Interviewer: What chemical problem does this site pose?

Designer: The target, an arsenic metallochaperone of the ArsD family from unclassified Theionarchaea, mixes greasy side chains with acids and exposed backbone across loops and a helix. Our nanobody has to cover the former while giving the polar groups partners in place of water. All structures and binding outcomes here are predictions, unsupported by experiment.

Interviewer: The target sequence is: MPVHIEIYEFRANTCCSSDSCCGPKSSTESEIMEALLRQEFGSNVDIKRKDLTTADELPPAVEEAIQEHGATIEPLTVVNGKLVAKGALPNLYEFMRIVQENLGG

The starting nanobody, numbered sequentially rather than by an antibody scheme, is: EVQLVESGGGLVQAGGSLRLSCVASGIIVRDHVLAWYRQPPGNERDWVATIAGERLWYADSVKGRFTVSRDNAKNTLYLQMNSLEPEDTATYYCWDRNDDIWGQGTLVTVSS

Computed backbone of the complex, before any changes:
Amino acid sequence: MPVHIEIYEFRANTCCSSDSCCGPKSSTESEIMEALLRQEFGSNVDIKRKDLTTADELPPAVEEAIQEHGATIEPLTVVNGKLVAKGALPNLYEFMRIVQENLGG
Amino acid sequence: EVQLVESGGGLVQAGGSLRLSCVASGIIVRDHVLAWYRQPPGNERDWVATIAGERLWYADSVKGRFTVSRDNAKNTLYLQMNSLEPEDTATYYCWDRNDDIWGQGTLVTVSS
């Protein structure tokens, strides 16, 4: 079974009253991490990046973290339904270890 | 240029209500992650509430008493504060997470 990873972050489109500033804020760090984990684990991971503004349902742990810490606690990383990081992504080595632990388990 | 201007603060008796406004320019409030924070005298800024899209979050200390809303036509974020307590005394700020811009703040004083 693949390890299910969800990264929750604010990706709302930013439109100023001028025409020059539309588009989601960059999520480059999470995009890079997703690519690296897919490269390392292939089909053993199922990674989704979720926009906190539009996600249909939020895991209870994500709701609780935002309730406790406010808007600055993103990104939030959930692995197989467990919140494993908040406020920053795990670094690559830590993330790989988390994935390997969940493959074994 | 992005600007946030808070207003509506003042002196109010415990149990009273106030509505704060945050008028925005240079952004469209519907599209941004916006929050209210407060700084009690001599203390750090504390999170009060966040609005992002259709989602609302409130700090436990204000849940049930405070309500965030916005008026997209007026490009304004509101904080309705009911059942005010002396510990709600603080300078209240609105914050635009997307641009990391703060307003100047509006003082709320709740007397016992």
């Amino acid at each position: 079974m693949p390890v299910h990873i969800e990264i929750y972050e604010f990706r709302a489109n930013t439109c100023c009253s001028s025409d020059s500033c539309c588009g989601p804020k960059s999520s480059t760090e999470s995009e890079i991490m997703e690519a690296l984990l897919r490269q390392e684990f292939g089909s053993n991971v199922d990674i989704k990046r979720k926009d906190l503004t539009t996600a249909d349902e939020l895991p209870p742990a994500v709701e609780e973290a935002i309730q406790e810490h406010g808007a600055t606690i993103e990104p939030l990383t959930v692995v197989n339904g467990k919140l494993v990081a908040k406020g920053a992504l795990p670094n690559l080595y830590e993330f790989m270890r988390i994935v390997q632990e969940n493959l074994g388990g | 240029e992005v600007q946030l201007v808070e207003s509506g603060g003042g002196l109010v008796q415990a149990g009273g209500s106030l509505r704060l406004s945050c008028v925005a320019s240079g952004i469209i409030v519907r599209d941004h992650v916006l929050a209210w924070y407060r700084q009690p005298p001599g203390n750090e800024r504390d999170w009060v509430a966040t609005i992002a899209g259709e989602r609302l979050w409130y700090a436990d200390s204000v849940k049930g008493r405070f309500t965030v809303s916005r008026d997209n036509a007026k490009n304004t974020l509101y904080l309705q504060m009911n059942s005010l307590e002396p510990e709600d005394t603080a300078t209240y700020y609105c914050w635009d997470r997307n641009d990391d811009i703060w307003g100047q703040g509006t003082l709320v004083t709740v007397s016992s």

That is our first reference, and substitutions always refer to the binder. What does R97T do?

Designer: Predicted affinity is lower. In CDR3, R97 lies against the target's F10 and forms a salt bridge with its E74. Threonine is short and neutral, so it probably does neither, and no reliable pose emerges.

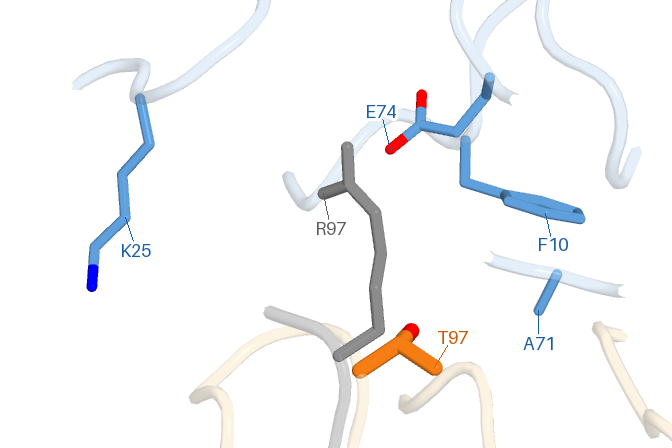
R97T near target F10, K25, A71 and E74, with the old side chain gray, the new one orange and target residues blue. Throughout, dashed lines are the polar contacts of just the one model drawn; a bond that most other predictions lack is treated as absent in the text.

Interviewer: And G26V+A52Q?

Designer: The pair lowers predicted affinity and leaves the pose uncertain. G26 in CDR1 has no stable contact, while A52 in CDR2 rests on the target's F10. Glutamine may crowd that spot, though the substitutions aren't separated.

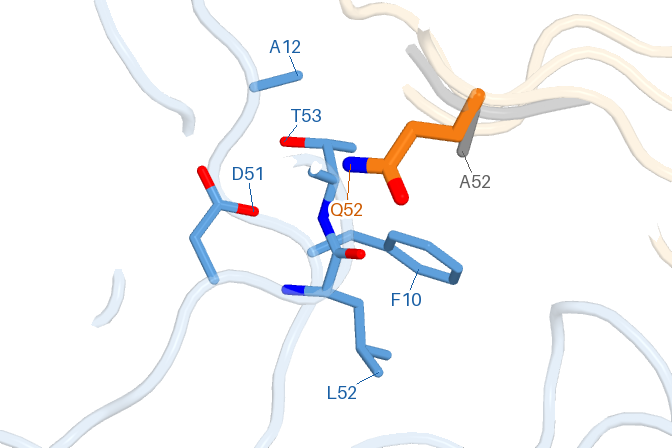
A52Q, overlaid on the reference pose, near target F10, L52 and T53.

Interviewer: What about W57F in CDR2?

Designer: Predicted affinity falls. W57 packs against the target's F10 and I66 and hydrogen-bonds to its E63. Phenylalanine is smaller and lacks the ring NH, which may explain why this design has no dependable pose.

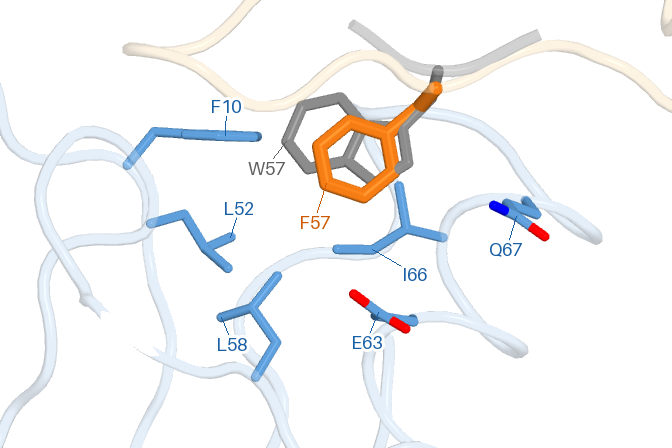
W57F among target F10, L52, L58, E63, I66 and Q67.

Interviewer: How does G26Y+I27V fare?

Designer: Predicted affinity is about the same. Neither CDR1 position holds the target before or after. Elsewhere, binder R55 loses its salt bridge to target E63, and binder D60 its hydrogen bond to target Q67, without evident cost.

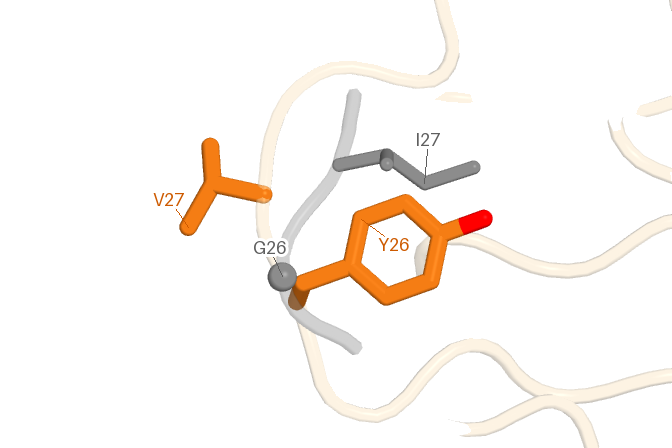
G26Y+I27V, with the old binder overlaid on the new pose and no target residue close enough to draw.

Interviewer: And I28T+H32N, also in CDR1?

Designer: There is little change in predicted affinity. I28 packs against the target's C15 and H32 grazes its T14, whereas neither replacement keeps a lasting contact. Binder R55's salt bridge goes too, so these interactions seem dispensable.

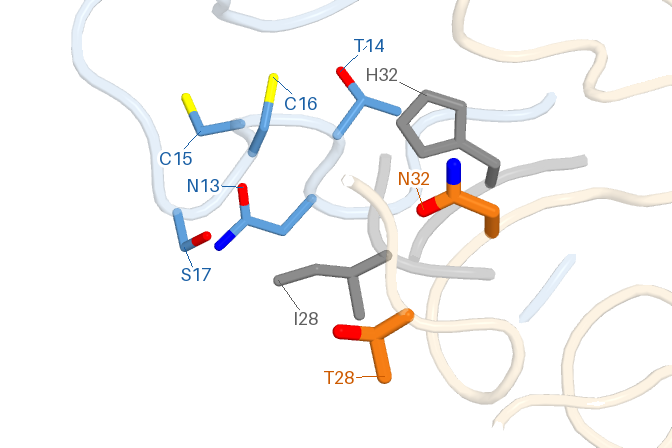
I28T+H32N beside target N13, T14, C15, C16 and S17.

Interviewer: What happens with W57F+A59W?

Designer: Predicted affinity is lower, with no trustworthy pose. A59 in CDR2 only brushes the target's Q67. Losing W57 is already harmful alone, and a tryptophan at 59 doesn't rescue it.

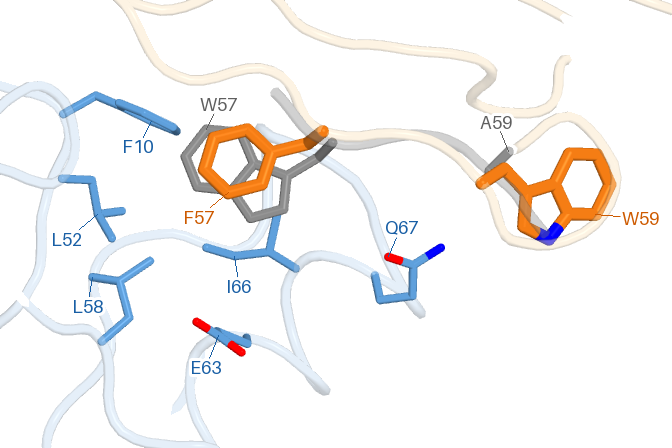
W57F+A59W near target F10, E63, I66 and Q67.

Interviewer: What about I28L alone?

Designer: It leaves predicted affinity essentially unchanged. Leucine is just as greasy but branches differently, and the contact with the target's C15 lapses. That again suggests the contact contributes little.

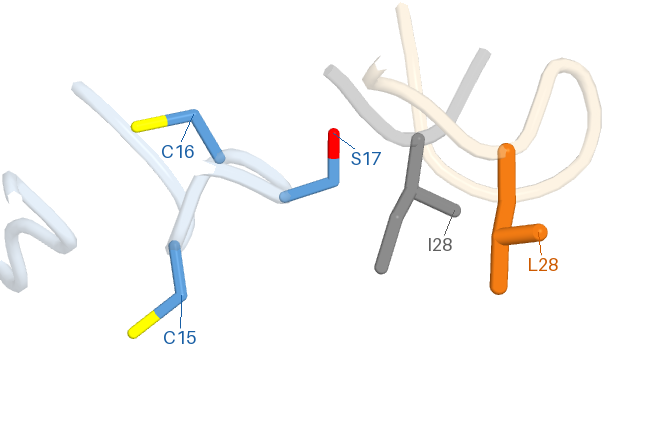
I28L beside target C15, C16 and S17.

Interviewer: And G53I in CDR2?

Designer: Predicted affinity stays level. Glycine hardly reaches the target's T53, while isoleucine packs against it. The added contact brings no clear benefit, so the starting design remains the reference.

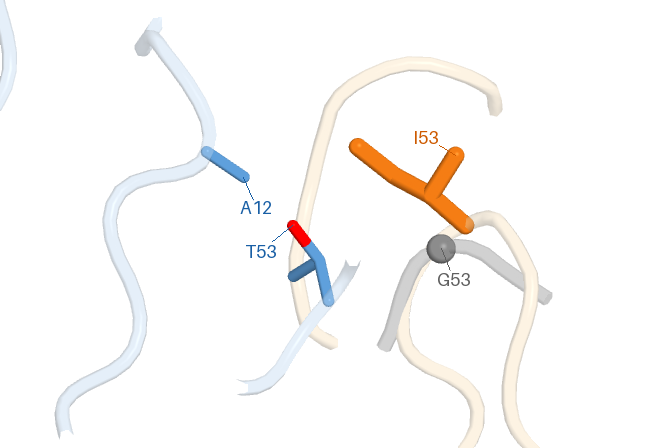
G53I beside target A12 and T53.

Interviewer: What does A52L do?

Designer: It lowers predicted affinity, and no convincing pose is found. Alanine's methyl already meets the target's F10. Since both leucine and the glutamine design fare poorly, I infer that space here is tight.

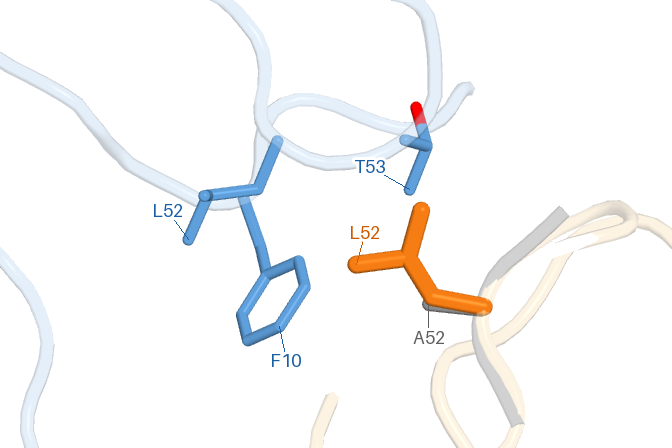
A52L, overlaid on the reference pose, near target F10, L52 and T53.

Interviewer: How about A52G+Y58I?

Designer: Predicted affinity is higher, and this becomes the reference. G52 gives up the contact with target F10 and just skims target T53. In CDR2, I58 keeps tyrosine's hydrogen bond to target Q67, which uses the binder's backbone. Binder R55's salt bridge is lost. These contacts don't explain the gain, and neither substitution can claim it alone.

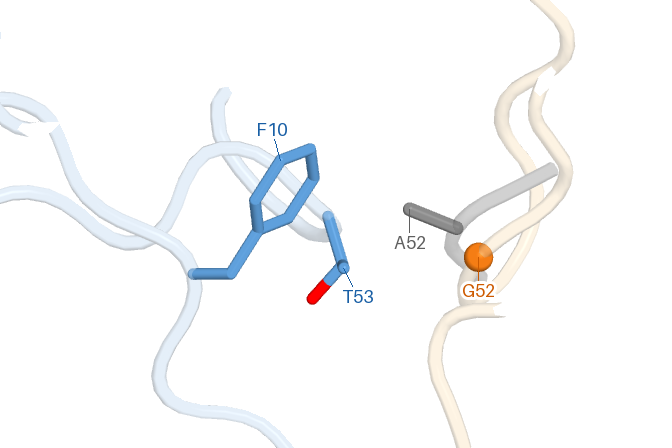
A52G near target F10 and T53.

Interviewer: And T50I on that background?

Designer: Predicted affinity rises, so it is carried forward. Threonine at this CDR2 position packs against the target's A71, while isoleucine also reaches its G70 and F10. Replacing a hydroxyl with more hydrocarbon plausibly suits this nonpolar patch. Meanwhile, binder R55 shifts a hydrogen bond from the backbone of target A55 to that of T54, and binder D60 settles against target Q67.

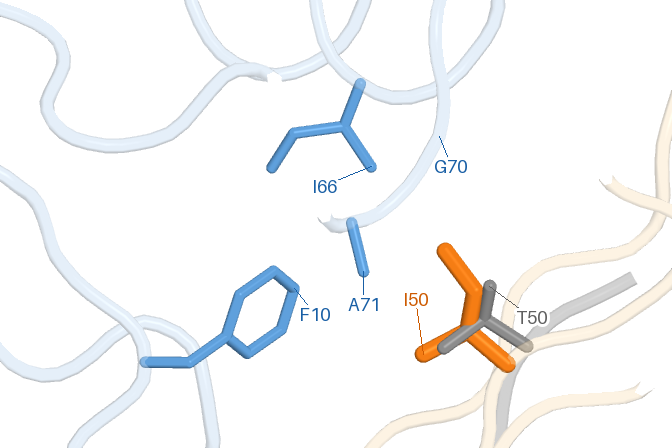
T50I among target F10, I66, G70 and A71.

Interviewer: What about R97K?

Designer: Higher predicted affinity makes this the new reference. Lysine preserves the contact with target F10 and the salt bridge to E74, and adds packing against target A71 and E74, although binder W47 leaves target H69. Considering threonine's result, a long positive side chain seems useful, and the slimmer lysine may fit better.

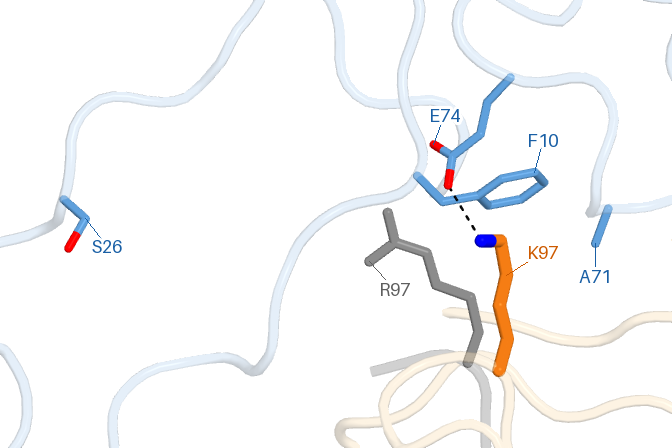
R97K among target F10, S26, A71 and E74.

Interviewer: How does H32Y+I50G fare?

Designer: Predicted affinity is far lower, and the pose becomes unreliable. H32 only grazes the target's N13, whereas I50 covers its G70 and A71. Removing that side chain likely leaves a gap, though the tyrosine could contribute to the loss.

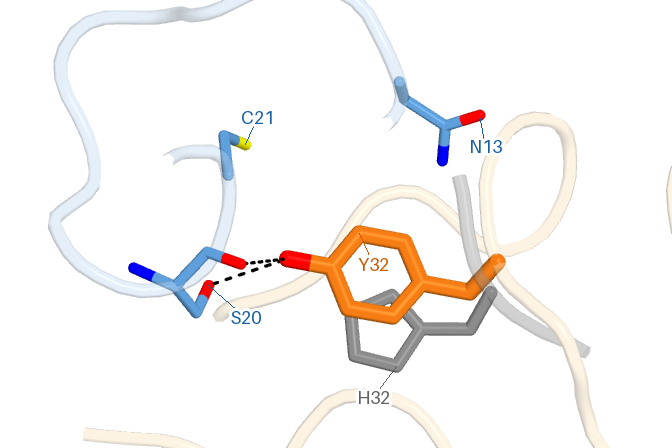
H32Y near target N13, S20 and C21.

Interviewer: And N98G in CDR3?

Designer: Predicted affinity hardly moves, and the reference stays. Asparagine packs against and hydrogen-bonds to the target's N13, while glycine merely brushes N13 and T14. Perhaps water replaces that bond at little cost.

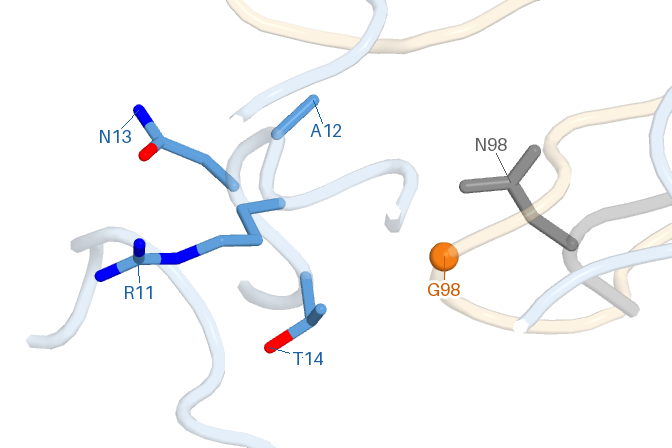
N98G beside target R11, A12, N13 and T14.

Interviewer: What does the reversal I50T do?

Designer: Predicted affinity drops sharply. Threonine keeps the target's A71 but loses its G70. Binder E54 loses a backbone hydrogen bond with target T53, and binder D60 its packing on target Q67, although binder R55 gains a bond to the backbone of target L52. This isolates position 50 and suggests isoleucine helps seat the surrounding residues.

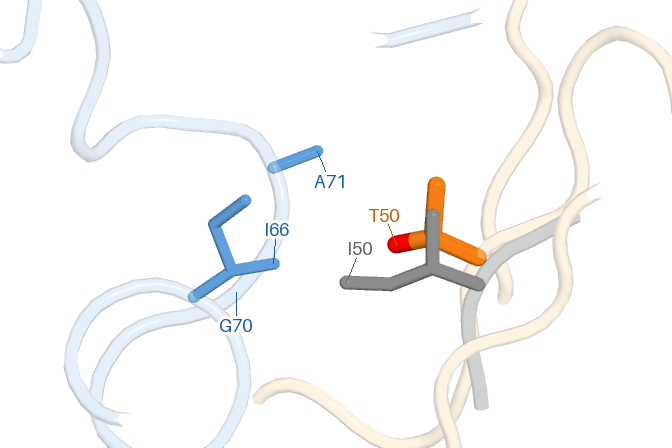
I50T near target I66, G70 and A71.

Interviewer: And A59L+D99Y?

Designer: Predicted affinity is higher, and both are kept. L59, like alanine, scarcely meets the target's Q67. In CDR3, Y99 loses aspartate's faint contact with target N13. Elsewhere, binder W47 gains a hydrogen bond to the backbone of target Q67, binder E54 packs against target T54, and binder W57 against target L52, while K97 loses its packing on target E74. The benefit may be indirect, and I can't assign it to either substitution.

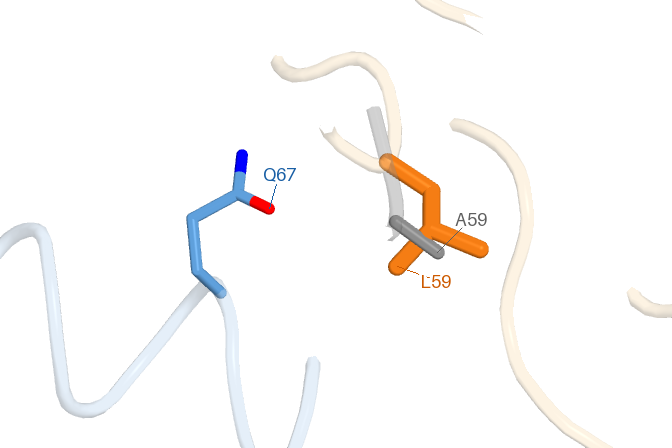
A59L beside target Q67.

Interviewer: Which design comes out best overall?

Designer: That one, carrying T50I+A52G+Y58I+A59L+R97K+D99Y. Its predicted affinity is far higher than the starting design's, and its modelled interface is confident.

Its sequence is: EVQLVESGGGLVQAGGSLRLSCVASGIIVRDHVLAWYRQPPGNERDWVAIIGGERLWILDSVKGRFTVSRDNAKNTLYLQMNSLEPEDTATYYCWDKNYDIWGQGTLVTVSS

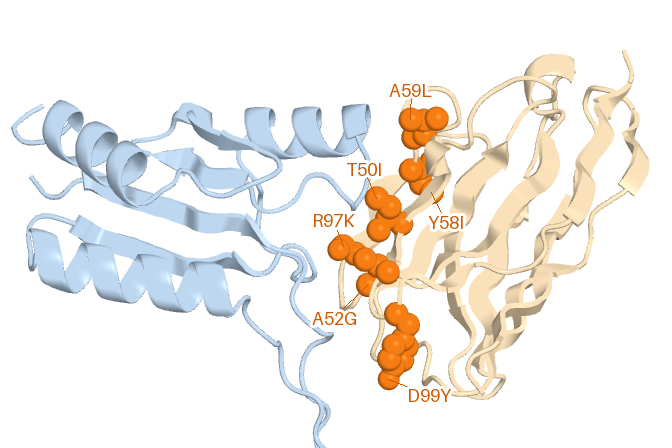
The final complex, with the target pale blue, the binder pale orange and side chains that differ from the start as orange spheres.

Interviewer: So what does this target want from a binder?

Designer: The predictions favor nonpolar cover for target F10, I66, G70 and A71, with polar partners alongside. On the binder, that means isoleucine at 50, tryptophan at 57 to combine packing with a hydrogen bond to target E63, and lysine at 97 to pair with target E74. Position 52 does best when small.

Binder V33 and W95 cover target F10 and T72, respectively. Binder W47, D60 and the backbone at 58 hold target Q67, while binder E54 and R55 grip the target loop around T53. Those roles rest on modelled contacts alone.

The predictions argue against bulk at 52, phenylalanine at 57, a short neutral residue at 97, and a smaller or more polar one at 50. The CDR1 contacts and the side chains at 53 and 98 appear to matter little.